# Fitting a minibinder around an asparagine loop

An asparagine sits in a loop just past the end of a helix on ribosomal RNA small subunit methyltransferase G from Parvibaculum lavamentivorans. The 79-residue minibinder examined here faced that loop and the surrounding surface with its first and third helices. All structures and substitution effects came from computation, with nothing measured by experiment.

Target sequence: MTQHIVSGGPQVVDSESFSALTNVSRETLDRLLSYEALLRKWQKSINLVSNGSLPELWRRHMLDSAQLVCLVPESARRWIDLGSGGGFPGLVIAILLRERPGFQMHLVESDQRKCVFMREVARVTGAPATVHTVRIEAFAQGAEAGDVVSARALAPLDRLFGWAAPLFGPETIGLFLKGQGLQDELTLARESWIFDAEFSPSQSDPEGSVLKVRGLHGPDGQPHRR

Starting binder: GLTDEEKINAVFDQAKEKGRALFKKMGATDEELAAFEKEVDDVRADYFAKGGKAKGASEFHLRKVLPPVLKLRAKLRAR

This is the structural model for those sequences.
Amino acid sequence: MTQHIVSGGPQVVDSESFSALTNVSRETLDRLLSYEALLRKWQKSINLVSNGSLPELWRRHMLDSAQLVCLVPESARRWIDLGSGGGFPGLVIAILLRERPGFQMHLVESDQRKCVFMREVARVTGAPATVHTVRIEAFAQGAEAGDVVSARALAPLDRLFGWAAPLFGPETIGLFLKGQGLQDELTLARESWIFDAEFSPSQSDPEGSVLKVRGLHGPDGQPHRR
Amino acid sequence: GLTDEEKINAVFDQAKEKGRALFKKMGATDEELAAFEKEVDDVRADYFAKGGKAKGASEFHLRKVLPPVLKLRAKLRAR
Repeated sequence: MTQHIVSGGPQVVDSESFSALTNVSRETLDRLLSYEALLRKWQKSINLVSNGSLPELWRRHMLDSAQLVCLVPESARRWIDLGSGGGFPGLVIAILLRERPGFQMHLVESDQRKCVFMREVARVTGAPATVHTVRIEAFAQGAEAGDVVSARALAPLDRLFGWAAPLFGPETIGLFLKGQGLQDELTLARESWIFDAEFSPSQSDPEGSVLKVRGLHGPDGQPHRR
Repeated sequence: GLTDEEKINAVFDQAKEKGRALFKKMGATDEELAAFEKEVDDVRADYFAKGGKAKGASEFHLRKVLPPVLKLRAKLRAR
């Protein structure tokens, strides 16, 4: 019996429903299954994601990450994921885009144990990812701007933009996965930041949004580079 | 082995087959199914026109076909 099909449409509840919606190749799905297996194993010892999210991993983490792929141009090569934690969205994106010539995911995370986990996932899945065990501020010192900068529920937008702005160039796209209250966060962020924003409803969280940001900089017209 | 053209067609044919099955179960009309399939075919034609390779066709499908898939899914869920 297919438990995810109800009136009003199917939900992403497992790898097969994820595959049916996204049409990833079998080779890609197998890599994501390897990631899931490692995550469940390591989660017993460290908090990579919330325990309450594990029954909904394919919706709350895999689909939540995969929805970002269609929001960036084919030309994007340097992707920086801030506060990557258990690797979401960054490692999923790296697996999905692994065959794009010159593509590299940069996962920025200060927690050593989470970084060891993410390096193991990258090794097992062949994902083109570099894990930086460092605070975001230290990573941003001297770093080149990204083509994409992403973060998931890391901080309120005002604070998040302080971390992200030094990594923005003229063509950089910011992709931020946000929950409820986004409109209030945008209002507050406008007091300190200049940016263009578009947003769409999240495909994985009915109360969430994906915020797409361009031209992020401080009020003096210059990116913060610290 | 399969040629690049055959591999590319397999990616897009599978997308049409999976999408048709999904949307039919969700109550899509024959017109909605045909429109979905035409949209996939248009994306495929664009990929060939740009000299696309078999390696990368699945990613291109994700970028160009997933948005209209999600749009139709949202429409059907609202009924």

Each variant was built on the best design so far, called the working design, and compared with it.

## R63N

Binder Arg63, on helix 3, formed a salt bridge with target Glu74 while lying near the like charge of target Arg100. With R63N, predicted binding came out probably weaker than for the starting design.

Asparagine still touched Glu74 but could not pair charges with it. A side chain both short and neutral may have offered this patch too little, so arginine stayed.

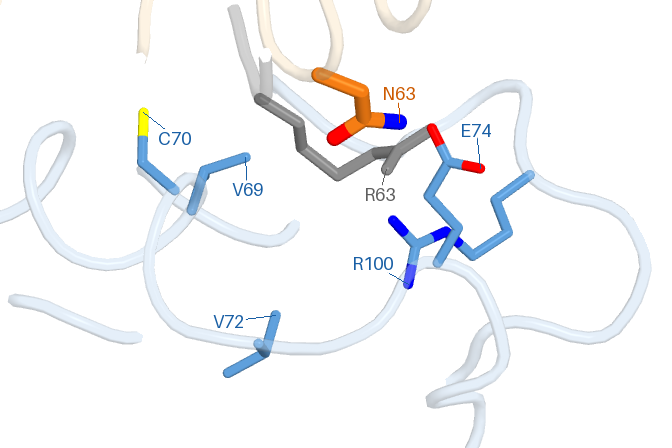
R63N, with the old side chain gray, the new one orange, and target Val69, Cys70, Val72, Glu74 and Arg100 blue. Here and below, any dashes link polar atoms that lie close in one sampled model; the text counts only contacts that most of the models share.

## S58Y and H61Q

On binder helix 3, Ser58 only grazed target Ser25, and His61 rested against target Asn23. With S58Y and H61Q, the modelled complex seemed far more tightly bound, and this became the working design.

Tyr58 lay against target Val24 and Ser25, while Gln61 hydrogen-bonded to Asn23 and the backbone of target Thr22. Binder Lys18 also gained a hydrogen bond to Asn23. Broader coverage and added polar contacts plausibly suited the loop, though neither substitution can take the credit alone.

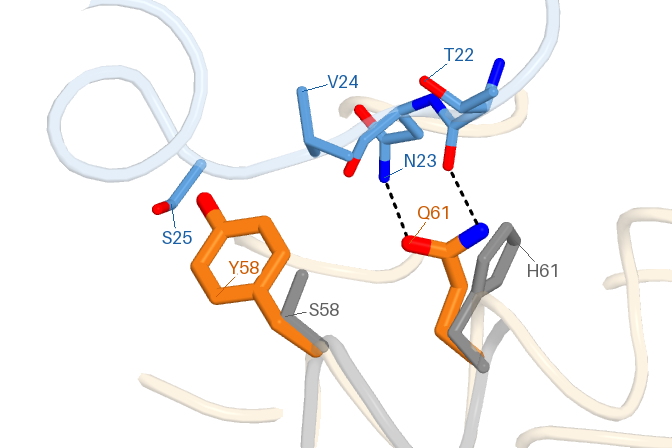
S58Y and H61Q beside target Thr22, Asn23, Val24 and Ser25.

## V11N

Binder Val11, on helix 1, hydrogen-bonded through its backbone to target Asn23. The binding prediction for V11N was a large loss.

The backbone bond survived, but binder Lys18 let go of Asn23, and binder Tyr58 lost target Val24. A polar replacement for valine may have unsettled the way helix 1 sat against the loop.

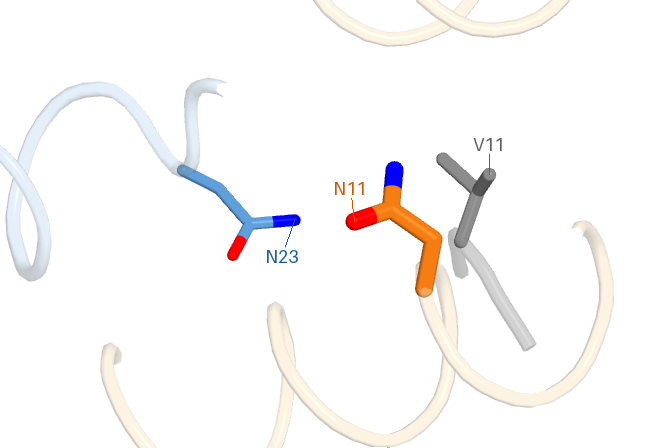
V11N beside target Asn23.

## Y58L

Binder Tyr58 covered target Val24 and Ser25. Between the working design and the Y58L variant, the better predicted binder was the working design.

Leucine only brushed target Asn23 and Ser25, and binder Met26 came away from target Pro10. This suggests that the tyrosine's reach and flat ring supplied something a smaller hydrophobic side chain could not.

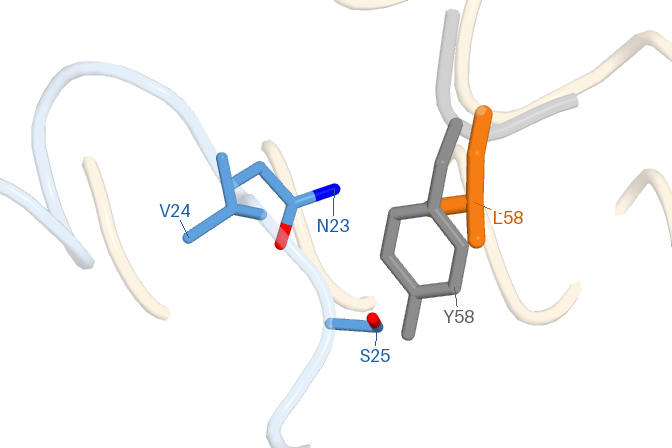
Y58L with target Asn23, Val24 and Ser25.

## R77S

Binder Arg77, late in helix 3, skimmed target Ser7, Gly9, Pro10 and Gln11. Against the working design, R77S was predicted to bind more weakly.

Serine touched target Gly8 and hydrogen-bonded to the Gly9 backbone, while binder Lys18 lost target Ala20. The contacts do not clearly explain the drop, though serine's low preference for helices might.

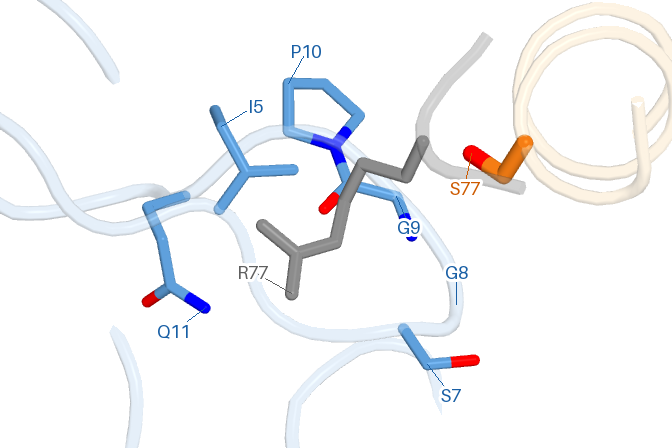
R77S near target Ser7, Gly8, Gly9, Pro10 and Gln11.

## Q61R and V69F

On binder helix 3, Gln61 hydrogen-bonded to target Thr22 and Asn23, and Val69 leaned on target Leu21. With Q61R and V69F, computed binding came out far weaker than for the working design.

The binder could not be placed reliably, so there were no new contacts to interpret. Either larger side chain might have crowded the interface.

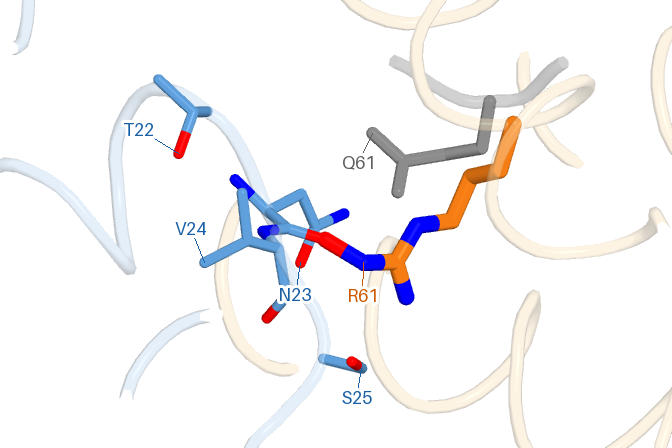
Q61R with target Thr22, Asn23, Val24 and Ser25.

## V69I

Binder Val69 sat against target Leu21. With V69I, which adds one carbon, the modelled complex seemed about as tightly bound as before.

Isoleucine made only faint contact with Leu21, but binder Leu66 now reached that residue, perhaps compensating. The working design kept valine.

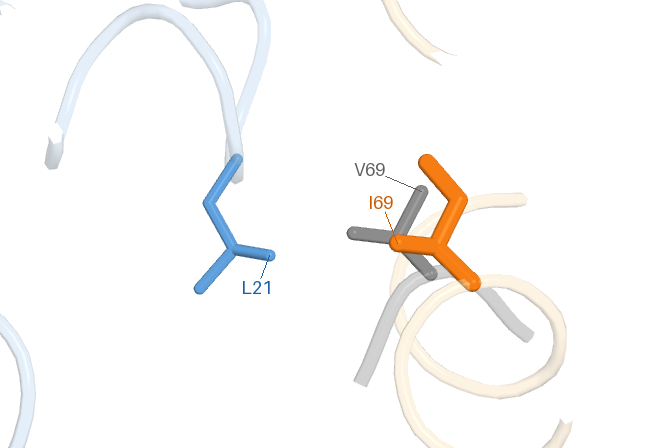
V69I next to target Leu21.

## F60Y

Binder Phe60, on helix 3, had no consistent contact with the target. The binding prediction for F60Y was a gain, and the substitution was carried forward.

Tyrosine made no lasting contact either, although binder Met26 picked up target Gln11. The effect was presumably indirect, and the contacts do not reveal how the extra hydroxyl helped.

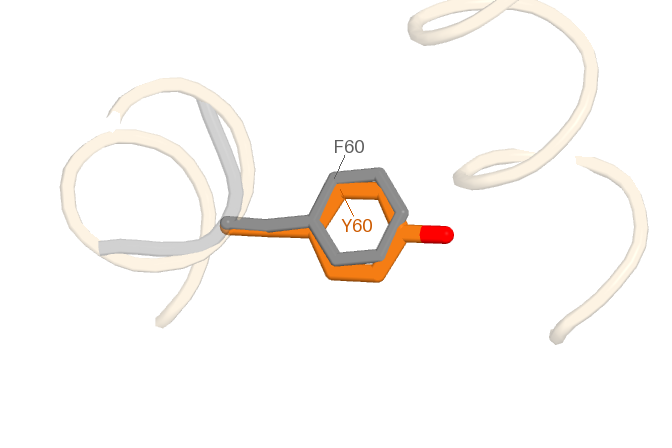
F60Y, with no target residue close enough to be drawn.

## R63I and R73Q

Binder Arg63 paired with target Glu74 and touched target Val69. Farther along helix 3, Arg73 met target Leu21 and hydrogen-bonded to the backbones of target Gln11 and Gln203. Between the working design and the variant with R63I and R73Q, the better predicted binder was probably the working design.

Ile63 retained only target Val69. Gln73 kept Leu21 and Gln11 and added target Pro10, but lost Gln203, and the binder shifted position. Either loss of polar contact could have contributed.

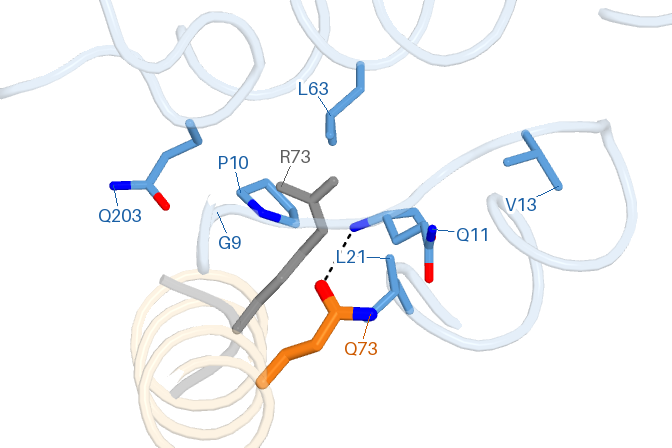
R73Q among target residues including Pro10, Gln11, Leu21 and Gln203.

## R77E

Binder Arg77 was in light contact with target Gln11. Compared with the working design, R77E was roughly equivalent in predicted binding and was not kept.

Glutamate settled against Gln11. Tolerance of a charge reversal suggests that the positive charge mattered little here.

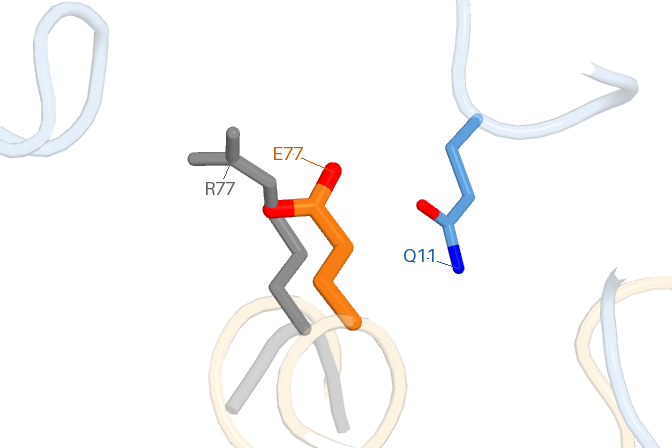
R77E beside target Gln11.

## Q61T

Binder Gln61 lay against target Asn23 and hydrogen-bonded to the backbones of target Thr22 and Asn23. With Q61T, predicted binding came out stronger, and threonine joined the working design.

Thr61 hydrogen-bonded to Asn23. On helix 1, Lys18 lost its bond to that asparagine, but Gln14 and the Ala15 backbone formed new ones, and Gln14 also reached the backbone of target Val24. A compact polar side chain may have held the loop while leaving room for helix 1.

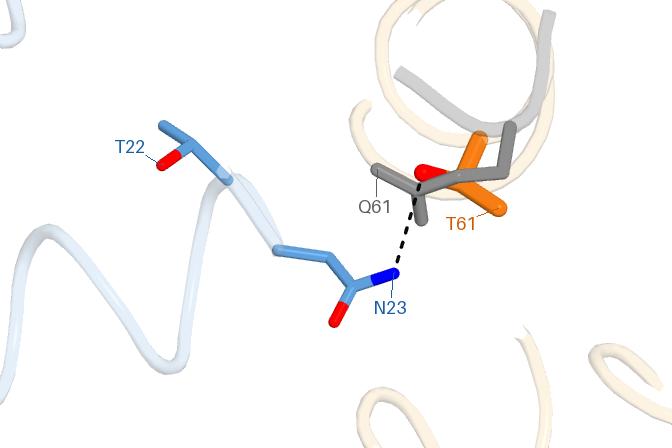
Q61T with target Thr22 and Asn23.

## M26I and L66Y

Binder Met26, on helix 1, lay across target Pro10 and Gln11, while Leu66, on helix 3, met target Thr22. With M26I and L66Y, the modelled complex seemed far more loosely bound.

Ile26 had no persistent target contact. Tyr66 touched target Leu21 as well as Thr22, but binder Ala15 lost target Asn23. Isoleucine's shorter reach, tyrosine's bulk or both may have been responsible.

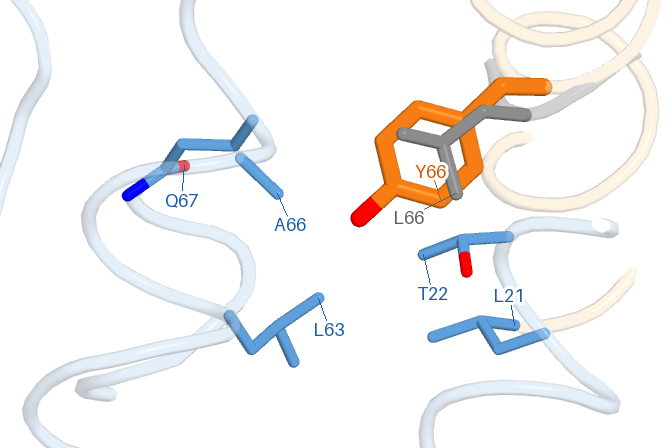
L66Y with target Leu21, Thr22, Leu63, Ala66 and Gln67.

## E39R and Y58N

Binder Glu39, on helix 2, had no regular target partner, whereas Tyr58 rested on target Val24 and Ser25. The binding prediction for E39R with Y58N was a loss.

Arg39 found no partner either. Asn58 traded the ring's packing for a hydrogen bond to the backbone of target Asn23, and binder Gln14 lost its bonds to the loop. Removing the ring is the likelier cause, given Y58L, although E39R was never tested alone.

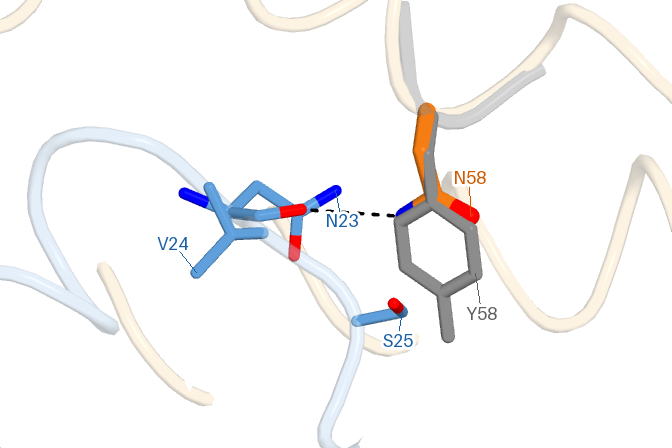
Y58N beside target Asn23, Val24 and Ser25.

## L70F

Binder Leu70, on helix 3, touched target Gln203. Of the working design and the L70F variant, the working design was predicted to bind slightly better.

Phenylalanine spread over target Leu21, Leu63, Gln67, Cys70 and Gln203. However, binder Ala15 lost target Asn23, and binder Gln14 lost target Val24. The wider packing may have come at the expense of the fit around the loop.

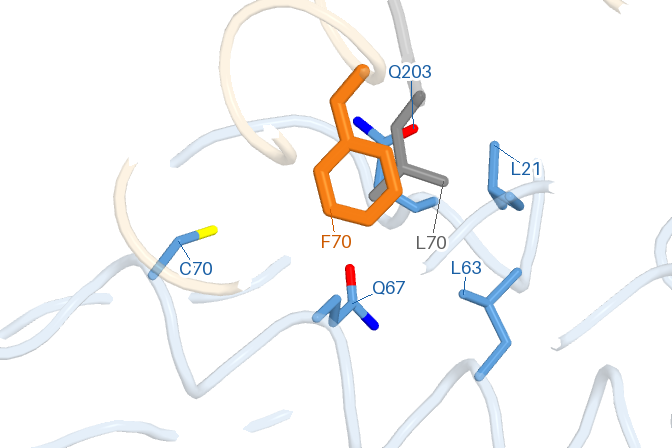
L70F among target Leu21, Leu63, Gln67, Cys70 and Gln203.

## R77F

Binder Arg77 now rested against target Gln11. Set against the working design, R77F was about equivalent in computed binding, so arginine remained.

The ring lay along target Gly8, Gly9 and Pro10, while binder Met26 lost Pro10. The variant seems to have exchanged one peripheral contact patch for another.

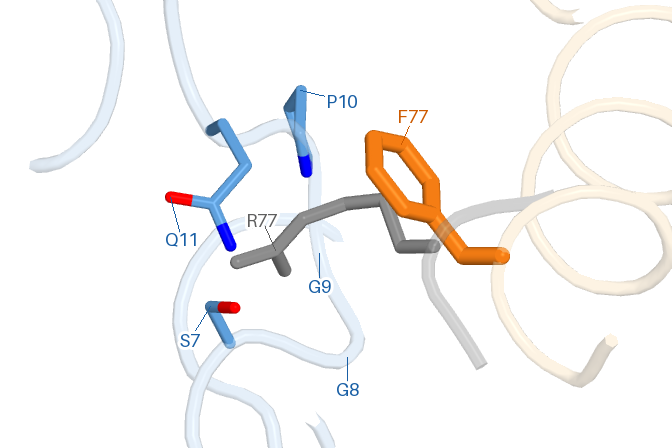
R77F near target Ser7, Gly8, Gly9, Pro10 and Gln11.

## R77E alongside Thr61

Binder Arg77, still touching target Gln11, was again changed to glutamate, this time with Thr61 in place. With R77E, predicted binding came out about equal to that of the working design, which stayed as it was.

Glu77 touched Gln11 and hydrogen-bonded to its backbone. Charge again appeared unimportant at this position.

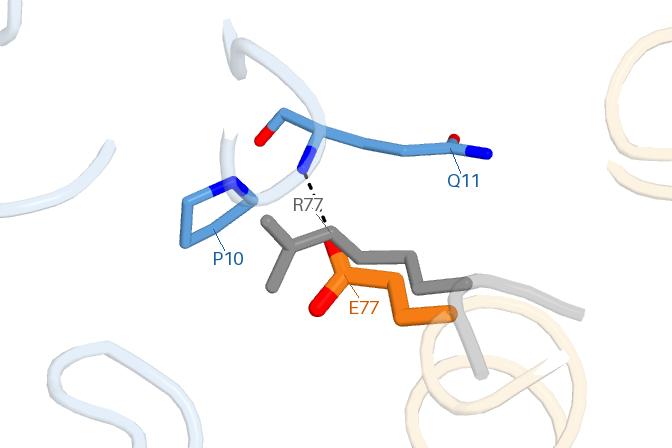
R77E with target Pro10 and Gln11.

## T61V and R63F

Binder Thr61 hydrogen-bonded to target Asn23, and binder Arg63 held its salt bridge to target Glu74. With T61V and R63F, the modelled complex seemed far more loosely bound.

Phe63 gave up the salt bridge but contacted target Val69, Val72, Glu74, Leu97 and Arg100. Val61 hardly reached Asn23, and the backbones of binder Val11 and Ala15 lost their bonds to it. Valine has threonine's shape without its hydroxyl, which may have undone the loop network, though this pair alone could not establish that.

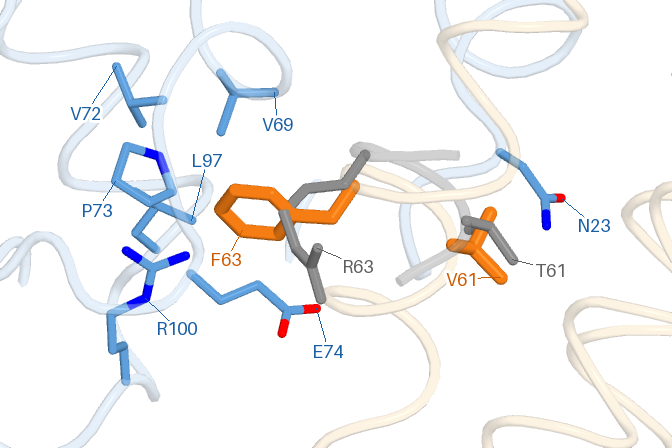
T61V and R63F with target residues including Asn23, Val69, Glu74, Leu97 and Arg100.

## L22Y

Binder Leu22, on helix 1, nestled against target Ala20 and Leu21. The binding prediction for L22Y was essentially no change, and leucine stayed.

Tyrosine kept those contacts and extended to target Ser17. There was apparently room for a ring, but little to gain from one.

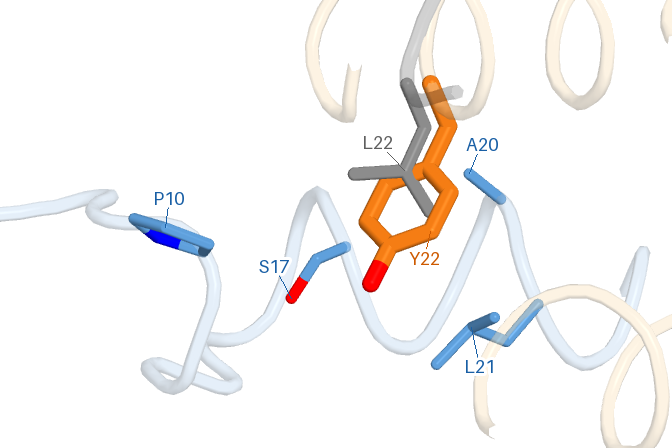
L22Y with target Pro10, Ser17, Ala20 and Leu21.

## R63F and V69I

Binder Arg63 paired with target Glu74, and binder Val69 touched target Leu21. Between the working design and the variant with R63F and V69I, neither was predicted to be clearly the better binder, so the pair was not adopted.

Ile69 kept Leu21, while Phe63 lay against target Val69, Pro73, Glu74 and Arg100. Since V69I had been neutral earlier, aromatic packing probably made up for the salt bridge. That also points to T61V as the likely cause of the large loss when it accompanied R63F.

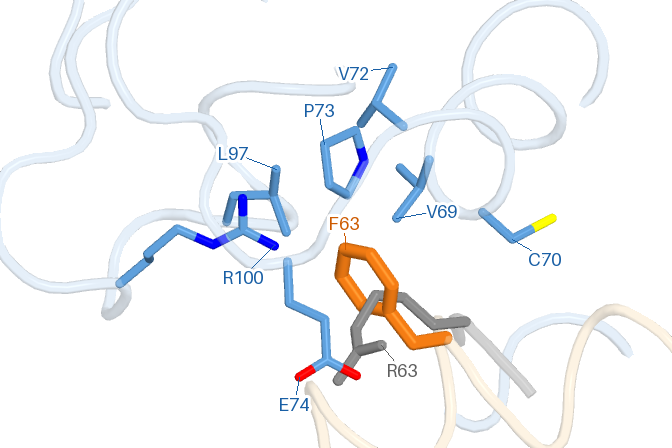
R63F among target residues including Val69, Pro73, Glu74 and Arg100.

## The design with S58Y, F60Y and H61T

The best design overall carried S58Y, F60Y and H61T, the last by way of glutamine. It was predicted to bind far better than the start, with a confidently modelled interface.

Final binder: GLTDEEKINAVFDQAKEKGRALFKKMGATDEELAAFEKEVDDVRADYFAKGGKAKGAYEYTLRKVLPPVLKLRAKLRAR

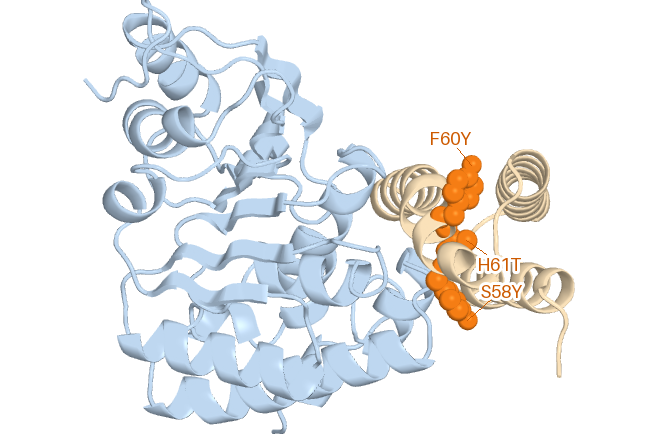
The whole final complex, with the target pale blue, the binder pale orange and the side chains that differ from the start as orange spheres.

## What this target wants from a binder

The predictions favored a close polar fit around target Asn23, supplied by binder Thr61, Gln14 and the backbones of Val11 and Ala15. Position 61 did best with a small hydrogen-bonding side chain, and position 58 with a tyrosine over target Val24 and Ser25. Tyrosine was also preferred at binder position 60, for reasons the contacts left unclear.

Hydrophobic side chains carried much of the remaining modelled interface. Binder Leu22 and Val69 met target Leu21, binder Leu62 and Leu66 met target Thr22, and binder Met26 reached target Pro10. Binder Glu59 and Arg63 added salt bridges to target Arg100 and Glu74, respectively. Position 63 seemed to accept either arginine or a broad aromatic ring, while position 77 tolerated arginine, glutamate and phenylalanine.

The predictions argued against asparagine at binder position 11, serine at 77, losing the ring at 58 and, probably, valine at 61 or shorter side chains at 63. They also counselled caution with extra bulk at 66, 69 and 70, although only position 70 received an aromatic ring on its own. There, touching more of the target came with a looser hold on the asparagine loop and slightly weaker predicted binding.